A protein surface that mixes charged and oily side chains poses an awkward problem: a binder has to cover the nonpolar parts without stripping water from charges it cannot pair. This site on the putative septation protein SpoVG, from the Terrabacteria group, was such a surface, with glutamates and arginines set among leucines and isoleucines.

The target sequence: MEVTDVRVRLVESDSRLRAIVTITFDNSFVVHDIRVIEGENGIFVAMPSKKMPNGGFRDVAHPIHSDMRKVMEDAVIAAYQKTLEEA

The starting nanobody: EVQLLESGGGEVQPGGSLRLSCAASGFTFSDSYMSWYRQAPGKQREWVSYIIRKGGTDYAESVKGRFTISRDNAKNTLYLQMSSLRAEDTAVYYCAKRNFRRRGGRLFPGELVWGQGTLVTVKP

Modelled complex:
Amino acid sequence: MEVTDVRVRLVESDSRLRAIVTITFDNSFVVHDIRVIEGENGIFVAMPSKKMPNGGFRDVAHPIHSDMRKVMEDAVIAAYQKTLEEA
Amino acid sequence: EVQLLESGGGEVQPGGSLRLSCAASGFTFSDSYMSWYRQAPGKQREWVSYIIRKGGTDYAESVKGRFTISRDNAKNTLYLQMSSLRAEDTAVYYCAKRNFRRRGGRLFPGELVWGQGTLVTVKP
């Protein structure tokens, strides 16, 4: 299962949200609303989620294995950096 | 020193059009990430639009389809073409330059540098 496209939309806001990202896998499956968030020690990648009635959040799509999570996160971070360098 | 000077504001009837300009100096304008913000009386400053150095753009939902950001790198000038103006568009409009910073070999958005603003009033 390979990342075949990453599209980055930069976000201008007062929040720590820096980008909204769409990933396509195997030219066949798309995941929207992946988020790049600037935390205290750099950026991290959050999966698309929905707000639960109890005030928490649940991911609506996520990698099951750590290898797949690393592949996704590295692709998102690389695309985000490339977008900033072109910005 | 970075300097941004907005112009083109004024009074306009609902449904009317204005073009705002921002004259830029003190930096390489063609390499810049530029944006428009606005502040209505009593409200927080809000993002309107950006344009990246290679021409990619984005817009706040409230102005999408009505406003067009553009740049003329030969004139060091940023533009905002506003059309179909509404009363809620009444605000001081600011040109802004996004600075960037590096940390650990990675690029991050830094501070914004602001112009002085130009007032747009859409008559009731």

All structures and binding outcomes here were computed predictions, with no laboratory measurement behind them. Residues are numbered sequentially along each chain, not by an antibody scheme. Each variant was compared with the template, the best design up to that point.

## Variant 1: D58E and F108Y

Together, D58E in CDR2 and F108Y in CDR3 strengthened the modelled interaction, and both entered the template. Glu58 still lay against the target's Arg9 but lacked the salt bridge made by aspartate. Tyr108 met the target's Glu38 and Ile43, just as phenylalanine had. These contacts did not explain the gain.

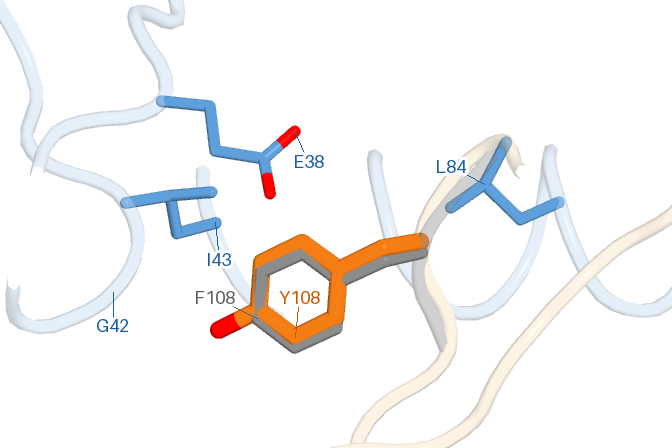
F108Y near the target's Glu38, Ile43 and Leu84, with the old side chain gray, the new one orange and target residues blue. The close-ups each come from a single predicted structure, whose polar contacts are dashed; the text counts only contacts that most of the models share.

## Variant 2: K54G and R106Y

Combining K54G in CDR2 with R106Y in CDR3 made the modelled interaction far weaker. Lys54 had only grazed the target's Glu86, while Arg106 had rested on its Gln81. The variant could not be placed reliably. Glycine may have loosened CDR2, though neither substitution was isolated.

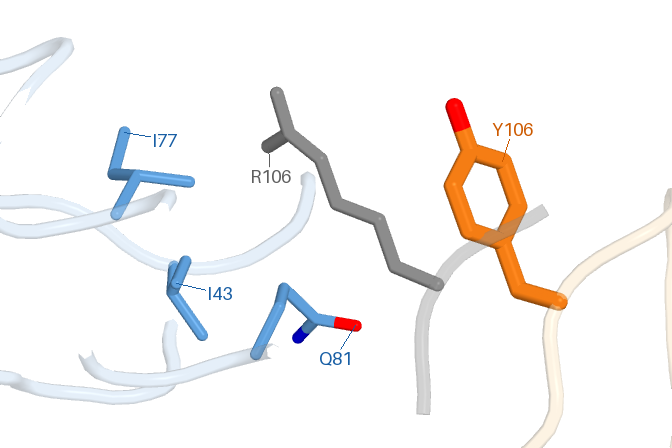
R106Y, overlaid on the template's pose, near the target's Ile43, Ile77 and Gln81.

## Variant 3: R103K and R106Y

Pairing R106Y with R103K, also in CDR3, gave a stronger modelled interaction and a new template. Arg103 had hydrogen-bonded to the backbone of the target's Glu40, which Lys103 merely brushed, and Tyr106 kept the contact with Gln81. Tyrosine was evidently acceptable here, casting suspicion on Gly54 in the previous variant.

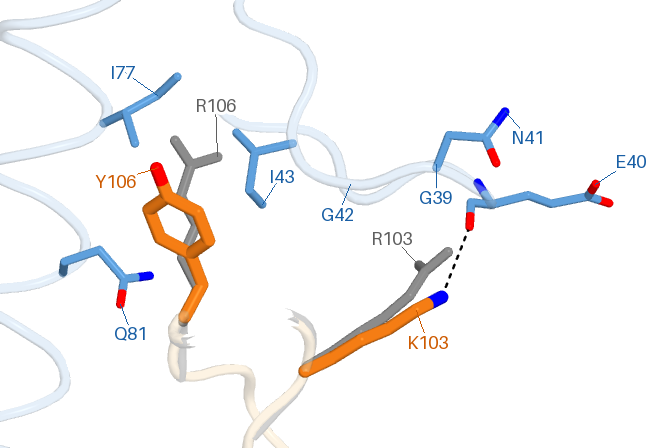
R103K and R106Y beside the target's Gly39, Glu40, Ile43 and Gln81.

## Variant 4: E58D and Y106R

The modelled interaction weakened when E58D and Y106R restored two starting residues. Asp58 regained its salt bridge to the target's Arg9, but the binder's Lys64 now sat near that same positive charge. Arg106 still touched the target's Gln81. Either repulsion or loss of the aromatic ring could have contributed.

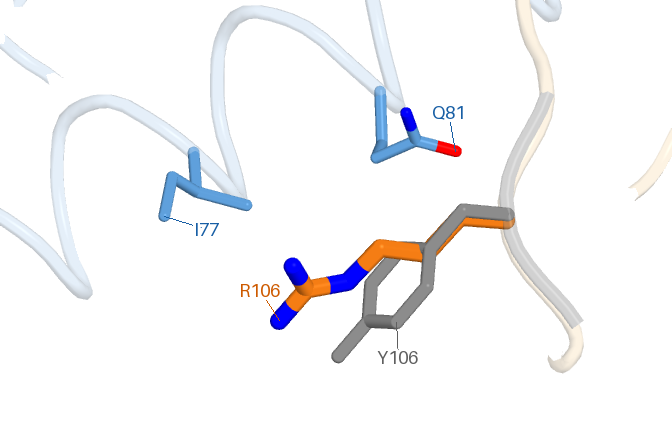
Y106R next to the target's Ile77 and Gln81.

## Variant 5: Y50M

On its own, Y50M in CDR2 greatly weakened the modelled interaction. Tyr50 had lain against Leu10 in a target strand and hydrogen-bonded to its backbone. Methionine offers neither a hydroxyl nor a rigid ring, which may be why no dependable binding arrangement emerged.

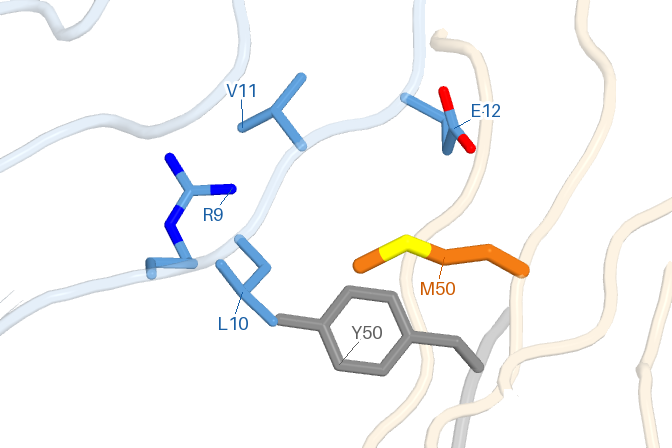
Y50M alongside the target's Arg9, Leu10, Val11 and Glu12.

## Variant 6: E58D and R101Y

With E58D and the CDR3 substitution R101Y, the modelled interaction became much weaker. In the template, Glu58 had touched the target's Arg9, and Arg101 had formed a salt bridge with its Glu38. The variant's placement was uncertain, but neutral tyrosine cannot preserve that charge pair, a plausible cost.

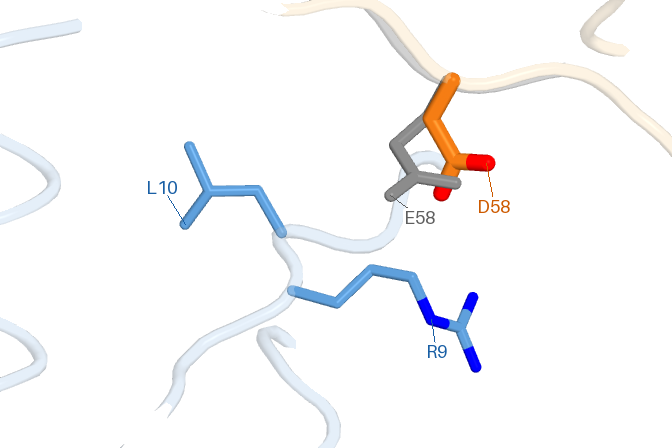
E58D, superimposed on the template's pose, near the target's Arg9 and Leu10.

## Variant 7: Y108F

The reversal Y108F made the modelled interaction far stronger and was carried forward. Phe108 kept the contacts with the target's Glu38 and Ile43 and added Tyr80 on the helix. The binder's Lys103 gained a salt bridge to Glu38, although its Arg101 came near the target's similarly charged Arg18. Without a hydroxyl to accommodate, the ring may have settled better in this template, repositioning CDR3.

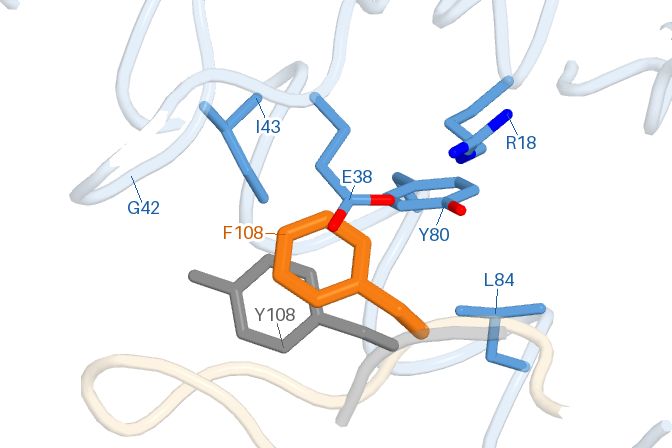
Y108F among the target's Arg18, Glu38, Ile43, Tyr80 and Leu84.

## Variant 8: E58D

Tested alone, E58D left the modelled interaction essentially unchanged, so Glu58 stayed. Both acids contacted the target's Arg9, and aspartate's added salt bridge brought no clear benefit, perhaps because water competes for such charges. This pointed to Y106R and R101Y as the likelier liabilities in variants 4 and 6.

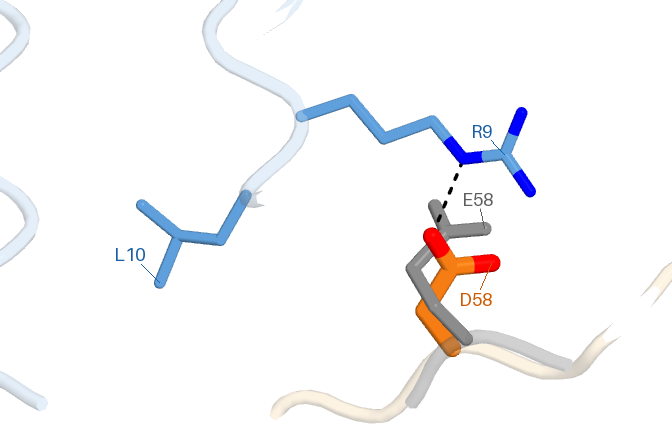
E58D beside the target's Arg9 and Leu10.

## Variant 9: K54P

A far weaker modelled interaction followed K54P. Lys54 had made only glancing contact with the target's Glu86, yet the proline variant had no trustworthy placement. Glycine and proline both have unusual backbone preferences, so this result and variant 2 suggested that position 54 helped maintain the shape of CDR2.

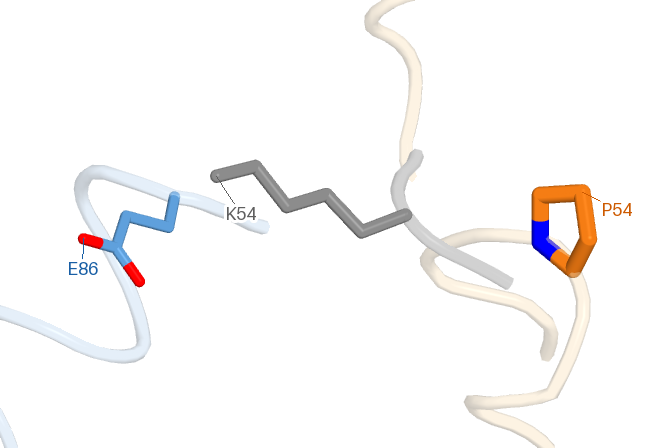
K54P, laid onto the template's pose, near the target's Glu86.

## Variant 10: Y33T

In CDR1, Y33T sharply weakened the modelled interaction. Tyr33 had pressed against the target's Glu12 and Ala87, hydrogen-bonding to the glutamate. Threonine retained only Ala87, presumably because its hydroxyl could not reach far enough. New contacts from the binder's Lys54 and Phe108 did not compensate.

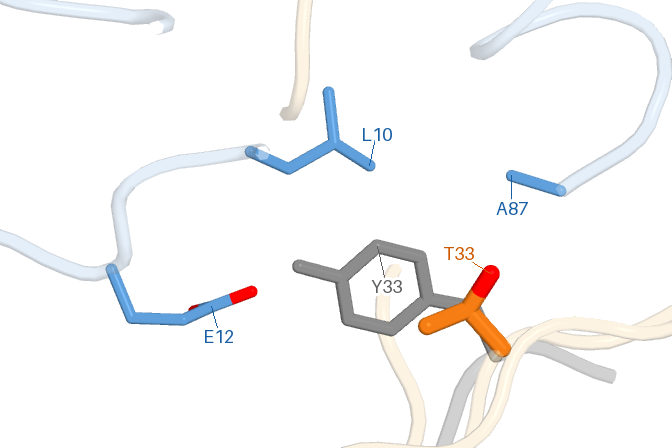
Y33T with the target's Leu10, Glu12 and Ala87.

## Variant 11: Y50L and Y106F

Replacing two tyrosines through Y50L and Y106F left the modelled interaction much weaker. Leu50 still touched the target's Glu12 but lost both the packing and the backbone hydrogen bond at Leu10. Phe106 preserved the contacts Tyr106 made by then, with the target's Gly42, Ile43, Ile77 and Gln81. Position 50 was therefore the likelier cause, consistent with Y50M.

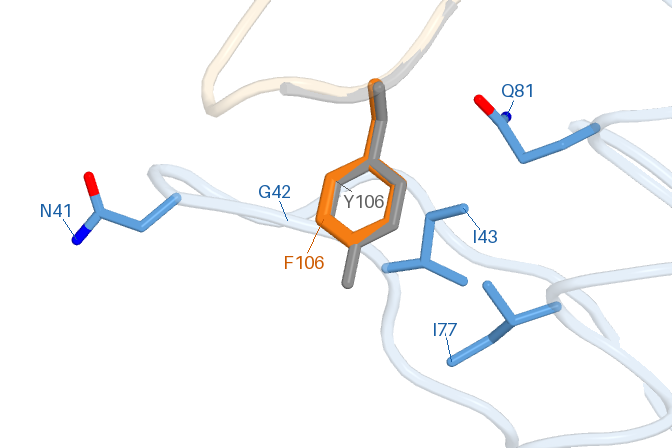
Y106F near the target's Gly42, Ile43, Ile77 and Gln81.

## Variant 12: F108N and P109Q

The adjacent CDR3 substitutions F108N and P109Q weakened the modelled interaction severely. Phe108 had nestled against the target's Glu38, Ile43 and Tyr80, and Pro109 against its Arg18. No reliable complex was predicted, possibly because two polar amides replaced both a hydrophobic anchor and a backbone restraint.

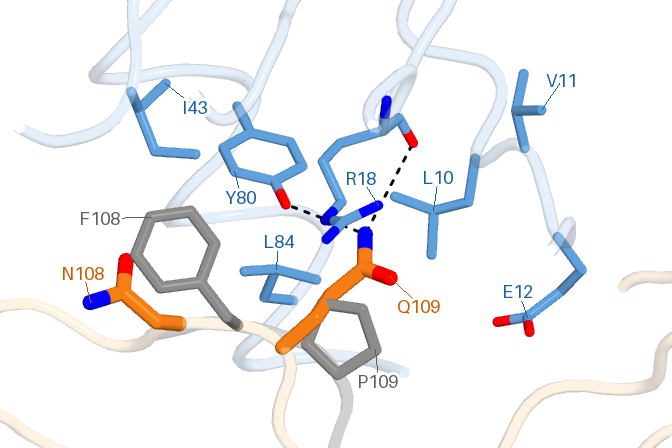
F108N and P109Q amid the target's Arg18, Ile43, Tyr80 and Leu84.

## Variant 13: S32F and F108Y

The modelled interaction grew far weaker with S32F in CDR1 plus F108Y. Position 32 skimmed the target's Ala87 before and after. Tyr108 lost contact with the target's Tyr80, and the binder's Lys103 lost its bridge to Glu38. This mirrored variant 7 and implicated the hydroxyl, although F108Y had been part of a gain in variant 1, with different CDR3 neighbors.

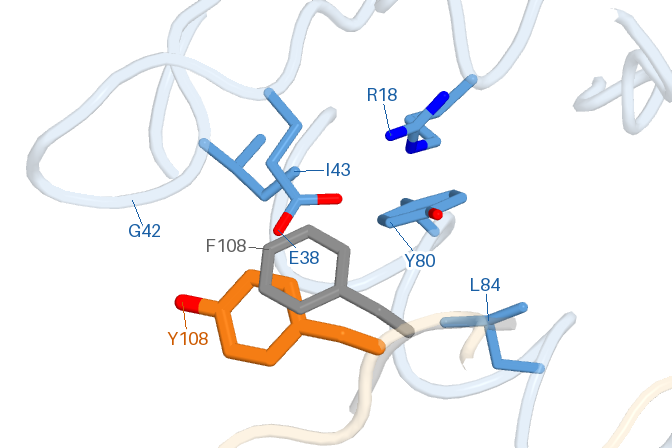
F108Y beside the target's Glu38, Ile43 and Tyr80.

## Variant 14: S32K and Y106K

Introducing two lysines, S32K and Y106K, produced a much weaker modelled interaction. Lys32 lost serine's faint touch on the target's Ala87. Lys106 kept the target's Gln81 but gave up Gly42, Ile43 and Ile77, while the binder's Lys103 let go of Glu38 and Gly39. A flexible, charged chain probably covered this largely nonpolar patch less well than a ring.

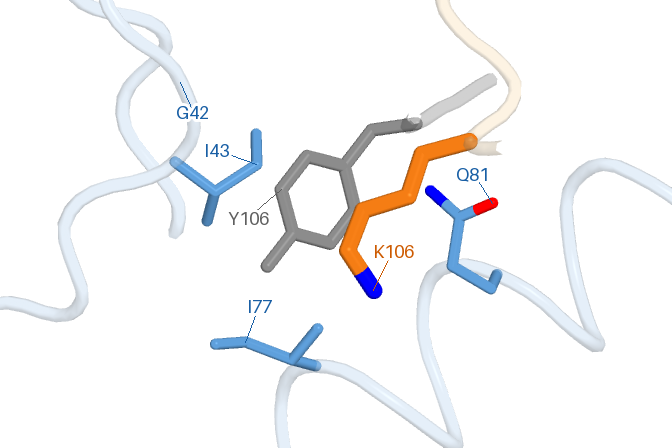
Y106K with the target's Gly42, Ile43, Ile77 and Gln81.

## Variant 15: F108N

By itself, F108N was enough to weaken the modelled interaction greatly. Where phenylalanine had engaged the target's Glu38, Ile43 and Tyr80, asparagine scarcely reached Ile43 and Leu84. The salt bridge from the binder's Lys103 vanished again. A small polar side chain seemed unable to anchor the loop.

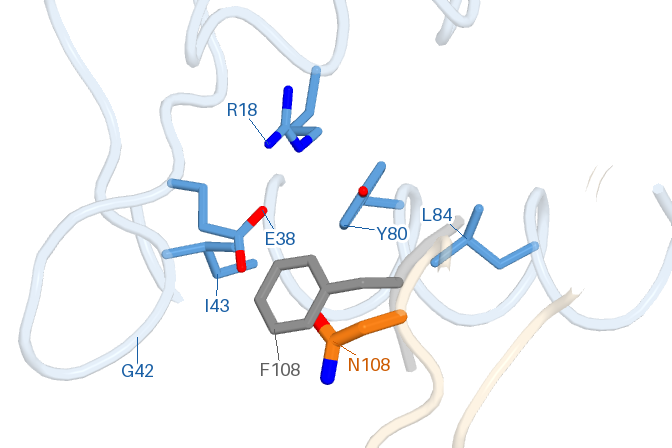
F108N near the target's Glu38, Ile43, Tyr80 and Leu84.

## Variant 16: R53N

After R53N in CDR2, the modelled interaction was far weaker. Arg53 had hydrogen-bonded to the backbone of the target's Glu85 and lain across Glu86 and Ala87. The variant's position could not be predicted with confidence. Short, neutral asparagine probably suited this acidic helix end poorly.

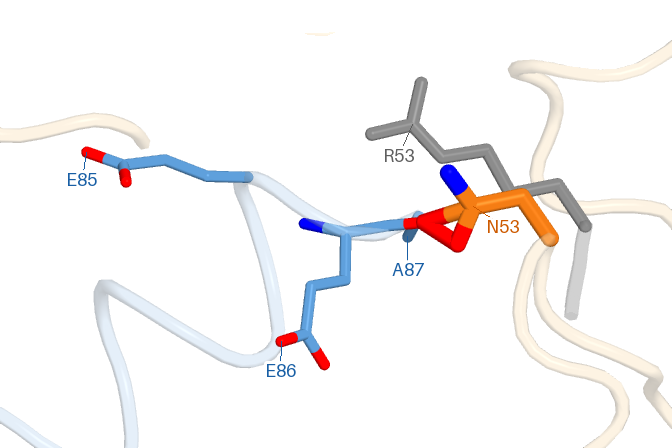
R53N beside the target's Glu85, Glu86 and Ala87.

## What the predictions favored

Variant 7 was the best design overall. It carried D58E, R103K and R106Y, with Phe108 restored, and its confidently modelled interaction was far stronger than that of the starting nanobody.

Its sequence: EVQLLESGGGEVQPGGSLRLSCAASGFTFSDSYMSWYRQAPGKQREWVSYIIRKGGTEYAESVKGRFTISRDNAKNTLYLQMSSLRAEDTAVYYCAKRNFRRKGGYLFPGELVWGQGTLVTVKP

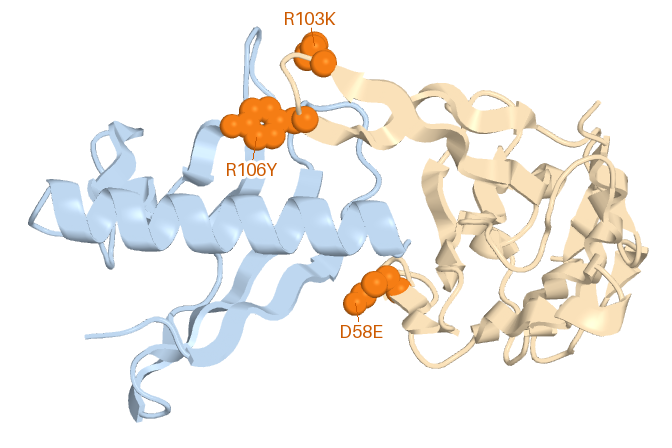
The final complex, with the target pale blue, the binder pale orange and the D58E, R103K and R106Y side chains as orange spheres.

The predictions favored tyrosines at binder positions 33 and 50, where they could both pack and hydrogen-bond to the target's Glu12 and Leu10 backbone. Around the target's Ile43, Ile77 and Tyr80, they favored aromatic rings in CDR3: phenylalanine at 108 and, on evidence from paired substitutions, tyrosine at 106. Long, positive side chains met the acidic edges, with the binder's Arg53 at the helix end and its Arg101 and Lys103 at the target's Glu38. Position 58 accepted either acid.

The same predictions argued against removing the rings at 33 and 50, shortening Arg53, adding polarity at 108 in the final loop or placing proline at 54. Less directly, they disfavored glycine at 54, a neutral residue at 101 and a positive one at 106.